Nanobody design review: Escherichia coli YpeB

The target was YpeB, an uncharacterized protein from Escherichia coli O157:H7. The site was a mostly helical surface, with mixed hydrophobic, polar and charged side chains, that also took in the N-terminus and part of a loop.

Target sequence: MEKEQLIEIANTIMPFGKYKGRRLIDLPEEYLLWFARKDEFPAGKLGELMQITLLIKTEGLTQLVQPLKRPL

Starting nanobody (VHH) sequence: QWQLVESGGGLVQAGGSLRLSCTASGFTVSTRIMAWYRQTAGNEREWVAFITPKGLTLYAKSVKGRFTISRDNAKNTVYLQMNSLKPEDTAVYYCATWSVSLSDFGEEHWGQGTPVTVSS

Predicted structure:
């Protein structure tokens, strides 16, 4: 996991769905788990970042990502 | 001091299998998020798989169903079982973990890498 990816999950906006407009790091863990259980993460960069976000949340590391947020 | 040592790479025919090993010293693999990455010349490292202390496994879409990450706590070792190998899997494979301390959060510790070549 690269530090740049951590910055990206703090600053990338979910482009669709129930939580459209939220930063990836602010998506609920159970929402991300839904994608994982169904193997329905988006292809490409967005899906990769969502899986990293799930990893961070599952390990209880969300508070360490908060300082990486830039103003919207 | 932390060390990660990868082994098990080599030359294999397309459709074949390899098992990579990553042996850790200085920390216990079962208490850490452990990862496999790979890199081809001139490209950024690409994530392959994670395993967490809680047993969650996650895979890049390009390897899902073909690769399996696992660990053996008694040997302090993480494995990557690679099946149905393709030429596009040719890369140097790295084992990694990262710090969860506030001062160096997200800094990764890397092994030296083990090269894998998949011939057609």
């Amino acid at each position: 996991m690269e530090k740049e990816q951590l910055i990206e999950i703090a600053n990338t906006i979910m482009p669709f769905g129930k939580y459209k407009g939220r930063r990836l790091i602010d998506l609920p863990e159970e929402y991300l788990l839904w994608f994982a259980r169904k193997d329905e993460f988006p292809a490409g960069k967005l899906g990769e970042l969502m899986q990293i976000t799930l990893l961070i949340k599952t390990e209880g590391l969300t508070q360490l990502v908060q300082p990486l947020k830039r103003p919207l | 001091q932390w060390q990660l040592v990868e082994s098990g790479g080599g030359l294999v025919q397309a459709g074949g299998s390899l098992r990579l090993s990553c042996t850790a010293s200085g920390f216990t693999v079962s208490t850490r998020i452990m990862a496999w990455y790979r890199q081809t010349a001139g490209n950024e490292r690409e994530w392959v798989a994670f395993i967490t202390p809680k047993g969650l496994t996650l895979y890049a879409k390009s390897v899902k169903g073909r690769f399996t990450i696992s660990r053996d706590n008694a040997k302090n070792t993480v494995y990557l079982q690679m099946n149905s190998l393709k030429p596009e899997d040719t890369a140097v494979y790295y084992c990694a973990t990262w710090s969860v301390s506030l001062s160096d959060f997200g800094e990764e510790h890397w092994g030296q890498g083990t090269p894998v070549t998949v011939s057609s």

All structures were modelled, and each verdict on whether a swap helped, hurt or preserved binding came from computation rather than measurement. Residues were numbered sequentially along each chain, not by an antibody scheme. Each mutant was built on the best design so far, called the current lead, and compared with it.

1. G106F, in the binder's CDR3 loop, scored below the starting design. The swap put a large aromatic ring where glycine had offered flexibility and no side chain. Neither design could be placed reliably on the target, so no contacts could explain the drop. The starting design remained the current lead.

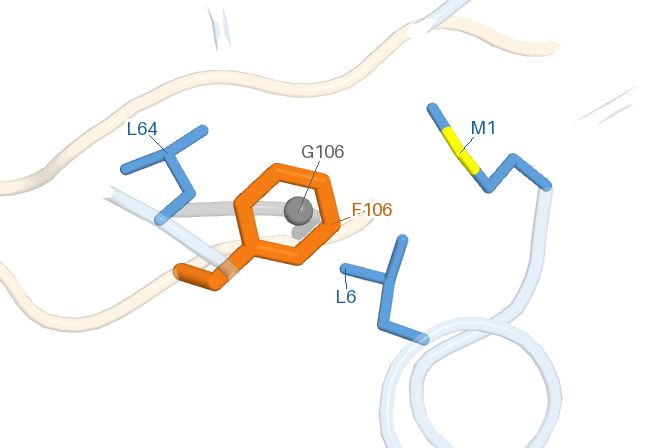
Binder swap G106F, with the old residue in gray, the new one in orange and target M1, L6 and L64 in blue. Only one of the repeated predictions is pictured each time, with dashes for its possible hydrogen bonds; the discussion ignores those that don't recur across predictions.

2. L102P/G106F also scored below the current lead. Proline restricts the backbone, so adding it while removing a glycine probably stiffened CDR3. The binder still had no well-defined position on the target, which left the cause unclear, and the pair was set aside.

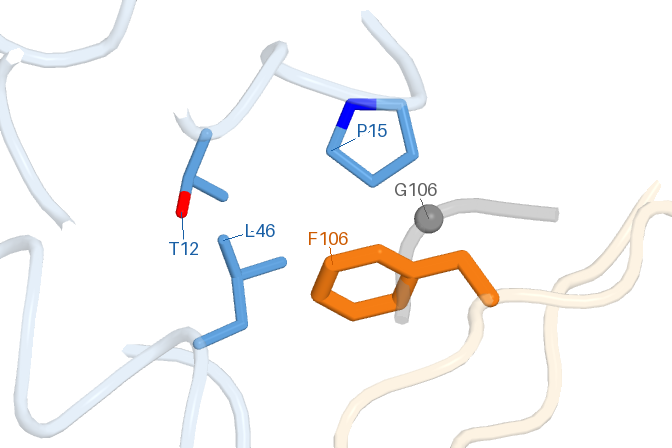
G106F with target T12, P15 and L46, the old binder superimposed on the new pose.

3. V100T/G106F scored far above the current lead and replaced it. The binder now took up a credible pose, in which its F106 rested against target K3 and L6 and its T100 grazed target E59 and L61. Only V100T separated this design from mutant 1, so threonine made the difference in that background. Since it touched the target so lightly, trading a methyl for a hydroxyl may have acted through the shape or solvation of CDR3. Whether it needed F106 was untested, and both swaps were carried forward.

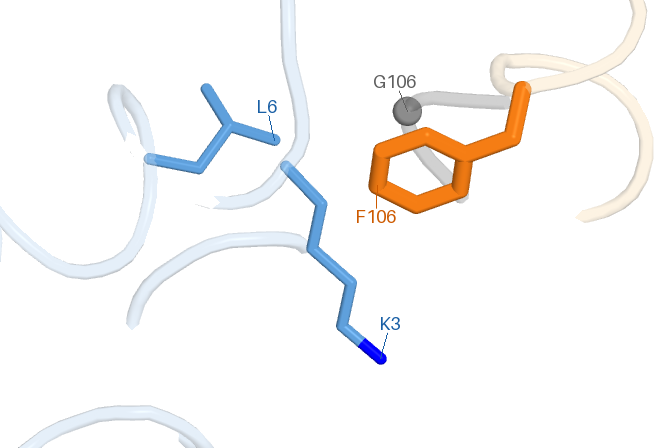
G106F beside target K3 and L6.

4. W98V, in CDR3, scored far below the current lead. Binder W98 had lain against target M1 and formed a hydrogen bond to its backbone, whereas the valine mutant had no dependable pose. Valine is short and its side chain cannot donate a hydrogen bond, so it probably lacked both the reach and the chemistry to hold the target's N-terminus. W98 was retained.

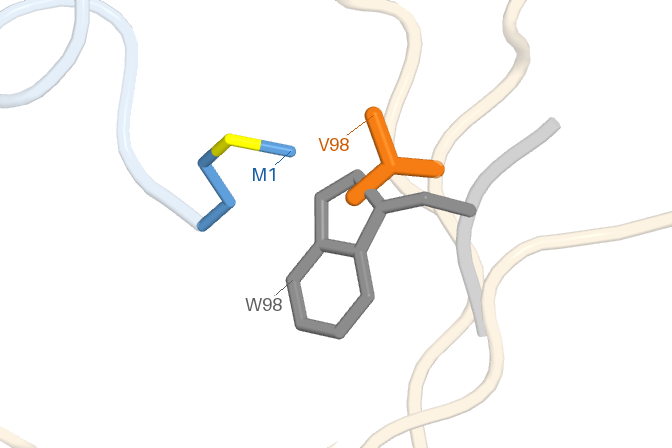
W98V shown with target M1.

5. T31N/M34S/T57I/L102P scored slightly above the current lead, and all four swaps were kept. Binder positions 31 and 34 in CDR1 and 57 in CDR2 made no persistent target contact before or after. In CDR3, L102 had packed against target L61, Q63 and L64, while P102 only brushed L64. Elsewhere, binder I33 moved from target L55 to M1, and binder P53 and K61 picked up target E59 and D39, respectively. Binder T52 lost target L55, and binder K54 lost its hydrogen bond to the backbone of target T58. The small gain could not be assigned to any one swap or contact.

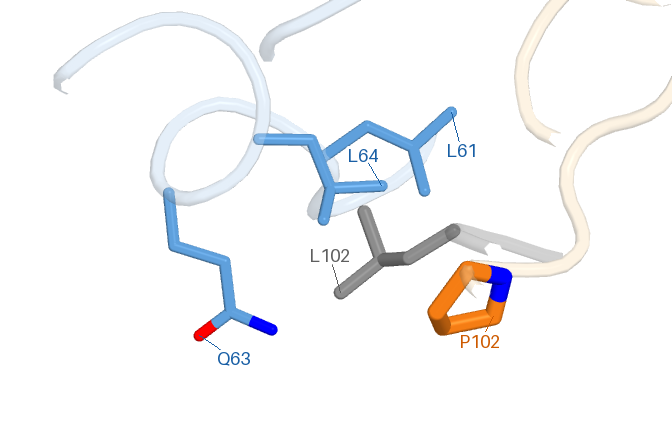
L102P alongside target L61, Q63 and L64.

6. With F50V/K54F, both in CDR2, the design scored far below the current lead. Binder F50 had covered target M1 and L55, while binder K54 had leaned on target E59 and hydrogen-bonded to it through its own backbone. The mutant could not be positioned with confidence. Shrinking F50 may have left a gap over the two hydrophobic side chains, and phenylalanine may have been a poor neighbor for the glutamate, but this mutant did not separate the effects.

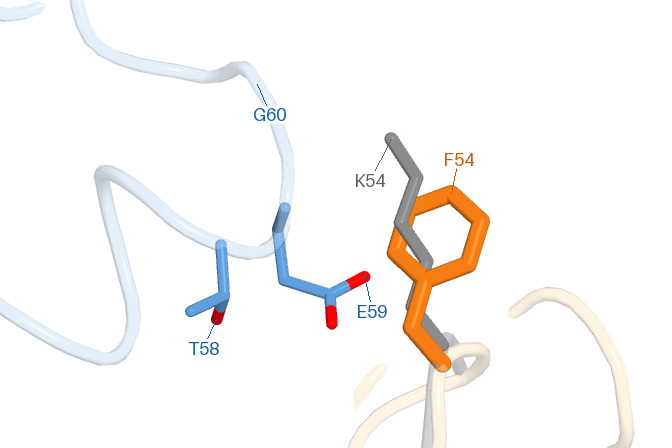
K54F with target T58, E59 and G60.

7. F50V/T52Y/L58T/W98F scored far below the current lead as well. Every swap altered a contacting residue: binder F50 had met target M1 and L55, binder T52 had hydrogen-bonded to target E59, binder L58 had lain against target Q51 and L55, and binder W98 had held target M1. No reliable pose remained. Valine and threonine offered less hydrophobic surface, tyrosine added bulk, and phenylalanine lacked tryptophan's hydrogen-bond donor. Any of these could have contributed, and none was kept.

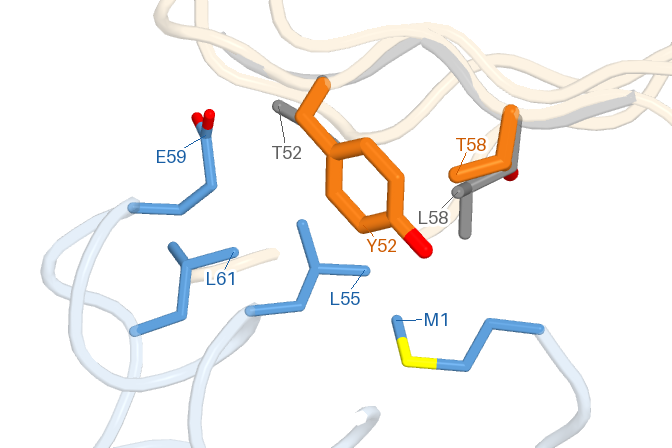
T52Y and L58T with target M1, L55, E59 and L61, the old binder superimposed on the new pose.

8. E108P, in CDR3, scored above the current lead and was carried forward. Binder E108 had sat close to target E2, bringing two negative charges together, whereas P108 made no lasting target contact. Relief of that repulsion was a likely explanation, although proline may also have steadied the loop. The surrounding interface shifted too: binder I33 left target M1 for L55 and E59, and binder F50 gained target I52. Binder P53 and K61 gave up their packing against target E59 and D39, respectively.

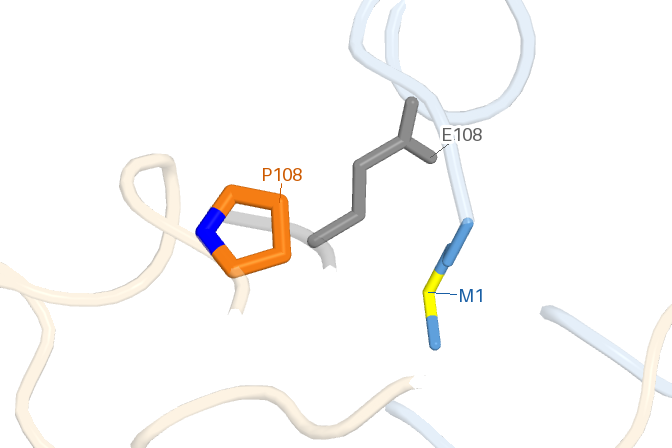
E108P shown with target M1.

9. K54R/W98Q scored about level with the current lead, which stayed in place. Binder R54 preserved lysine's contacts with target T58 and E59 and added a hydrogen bond to the T58 backbone. Binder Q98, like tryptophan, touched target M1 and hydrogen-bonded to its backbone. Meanwhile, binder I33 lost target L55 and E59, and binder P102 lost target Q63. The two swaps could have offset each other, but the contrast with W98V suggested that reach and a donor group mattered more at position 98 than an aromatic ring.

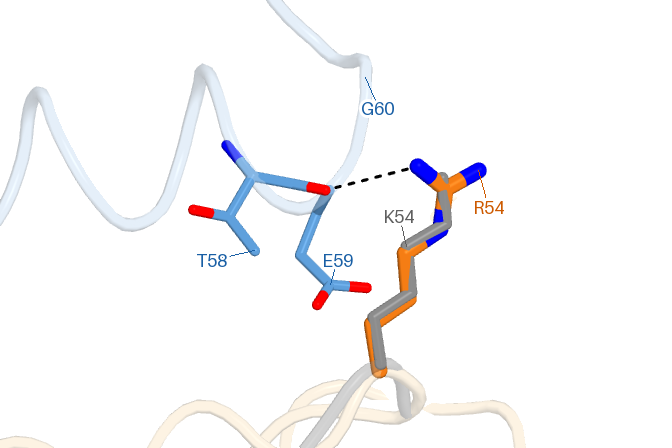
K54R beside target T58, E59 and G60.

10. K54S scored neither clearly above nor below the current lead and was not adopted. Binder S54 gave up lysine's packing against target T58 and E59, but kept the hydrogen bond from its own backbone to E59 and also bonded to that residue through its hydroxyl. Neither a long side chain nor a positive charge appeared necessary here, perhaps because the new polar contact made up for the lost packing.

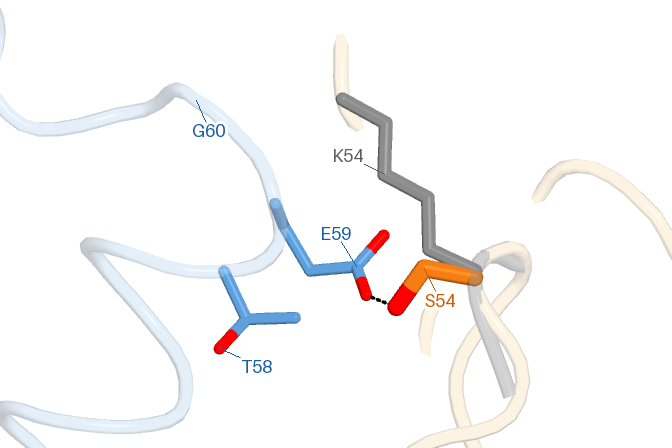
K54S alongside target T58, E59 and G60.

11. F50W/W98R scored much the same as the current lead, so neither swap was taken up. Binder W50 retained phenylalanine's contacts with target M1, I52 and L55 and extended to Q51. Binder R98, another long side chain with donor groups, maintained both the packing against target M1 and the hydrogen bond to its backbone. Binder K61 gained target A43, while binder I33, L58 and F105 lost target E59, L55 and L6, respectively. The larger ring seemed to fit, though the pair brought no net benefit.

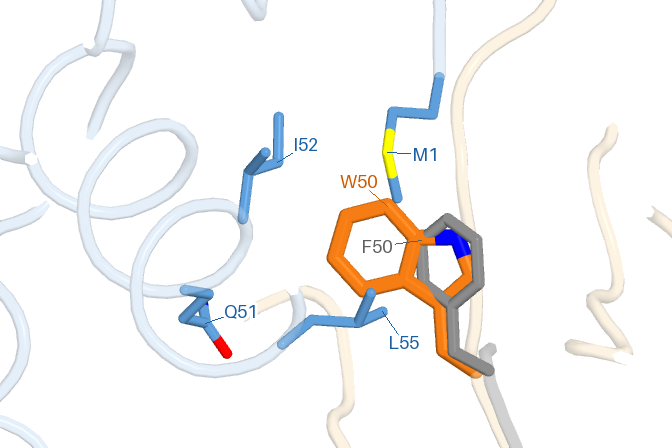
F50W with target M1, Q51, I52 and L55.

12. T52R/P53K/K54N/G55K, a continuous stretch of CDR2, scored far below the current lead. Binder T52 had packed against target L55 and E59, binder T52 and K54 had both hydrogen-bonded to E59, and binder P53 and G55 had skimmed it. The mutant had no trustworthy pose, despite carrying more positive charge in the stretch that had faced this glutamate. Arginine may have been too large for position 52, or losing proline and glycine may have reshaped the turn, but no single swap could be blamed.

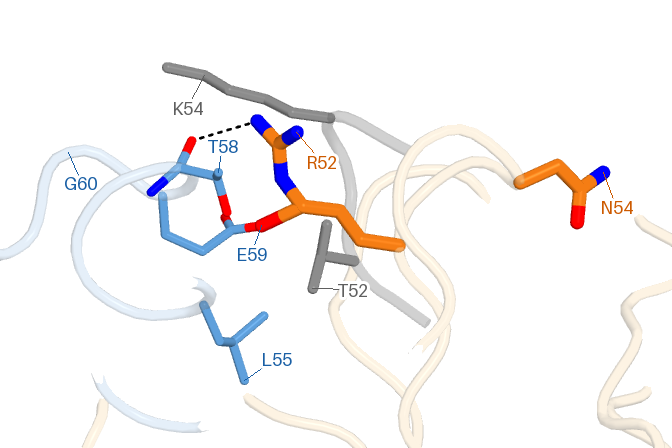
T52R and K54N with target L55, T58, E59 and G60.

13. I33R, in CDR1, scored far below the current lead. Binder I33 had nestled against target L55 and E59, and this swap alone left the binder's placement uncertain. Although arginine can pair with glutamate, its long, charged side chain probably fitted poorly where a compact hydrophobic one had met the target's leucine. I33 was retained.

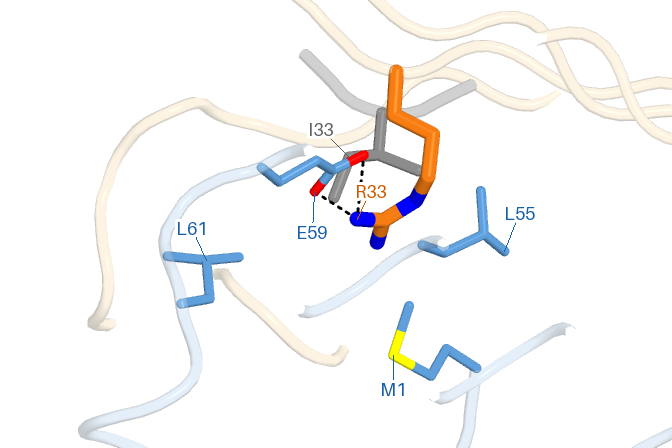
I33R shown with target M1, L55, E59 and L61.

14. K54F, on its own, scored below the current lead. Binder F54 still touched target E59, but lost the backbone hydrogen bond to it and the contact with target T58. Binder F50, L56 and L58 also lost target I52, T58 and L55, respectively. A new salt bridge between binder R45 and target E2 did not compensate, nor did new contacts of binder I33 with target M1 and binder K61 with target A43. Lysine, arginine and serine had all preserved the bond to E59, so its loss and the shift in CDR2 packing were plausible causes.

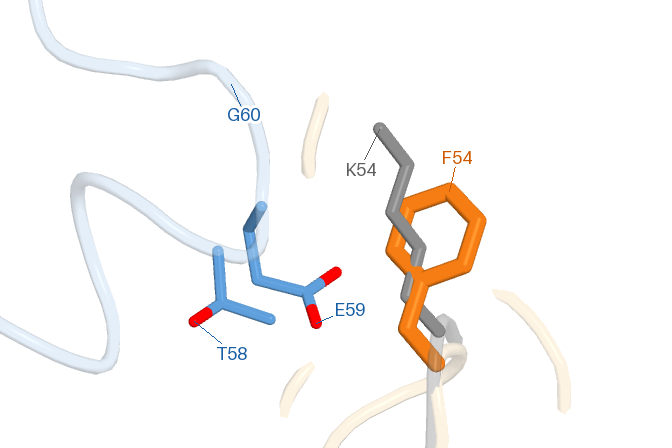
K54F beside target T58, E59 and G60.

The best design overall was mutant 8, which carried T31N/M34S/T57I/V100T/L102P/G106F/E108P. It scored far above the starting design, and its interface was predicted with confidence.

Final sequence: QWQLVESGGGLVQAGGSLRLSCTASGFTVSNRISAWYRQTAGNEREWVAFITPKGLILYAKSVKGRFTISRDNAKNTVYLQMNSLKPEDTAVYYCATWSTSPSDFFEPHWGQGTPVTVSS

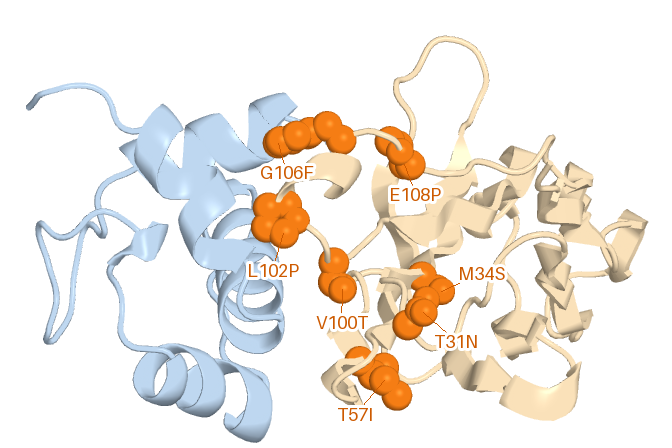
The whole final complex, with the target in pale blue, the binder in pale orange and the side chains that differ from the start as orange spheres.

The predictions favored a binder that covered the target's hydrophobic surface while hydrogen-bonding to target M1 and E59. Binder I33, F50, L56 and L58 gathered around target L55, and either phenylalanine or tryptophan fitted at position 50. In CDR3, F105 and F106 shared target L6, while P102 lay against target L61, Q63 and L64 in the final model. The framework contributed too, although these positions were never varied: binder Y37 hydrogen-bonded to the backbone of target M1, binder W47 hydrogen-bonded to target E48, and binder K64 formed a salt bridge with target D39.

At binder position 98, the models favored a side chain long enough to donate a hydrogen bond to the target's M1 backbone, as tryptophan did and as glutamine and arginine did in paired swaps. Facing target E59, they favored the original CDR2 turn, with a small threonine at 52 and a polar residue such as lysine, arginine or serine at 54. They also preferred threonine to valine at binder position 100 when F106 was present. The binder choices they disfavored were valine at 98, arginine at 33, phenylalanine at 54 and glutamate at 108 near target E2, along with combinations that shrank F50 or put a bulky side chain at 52.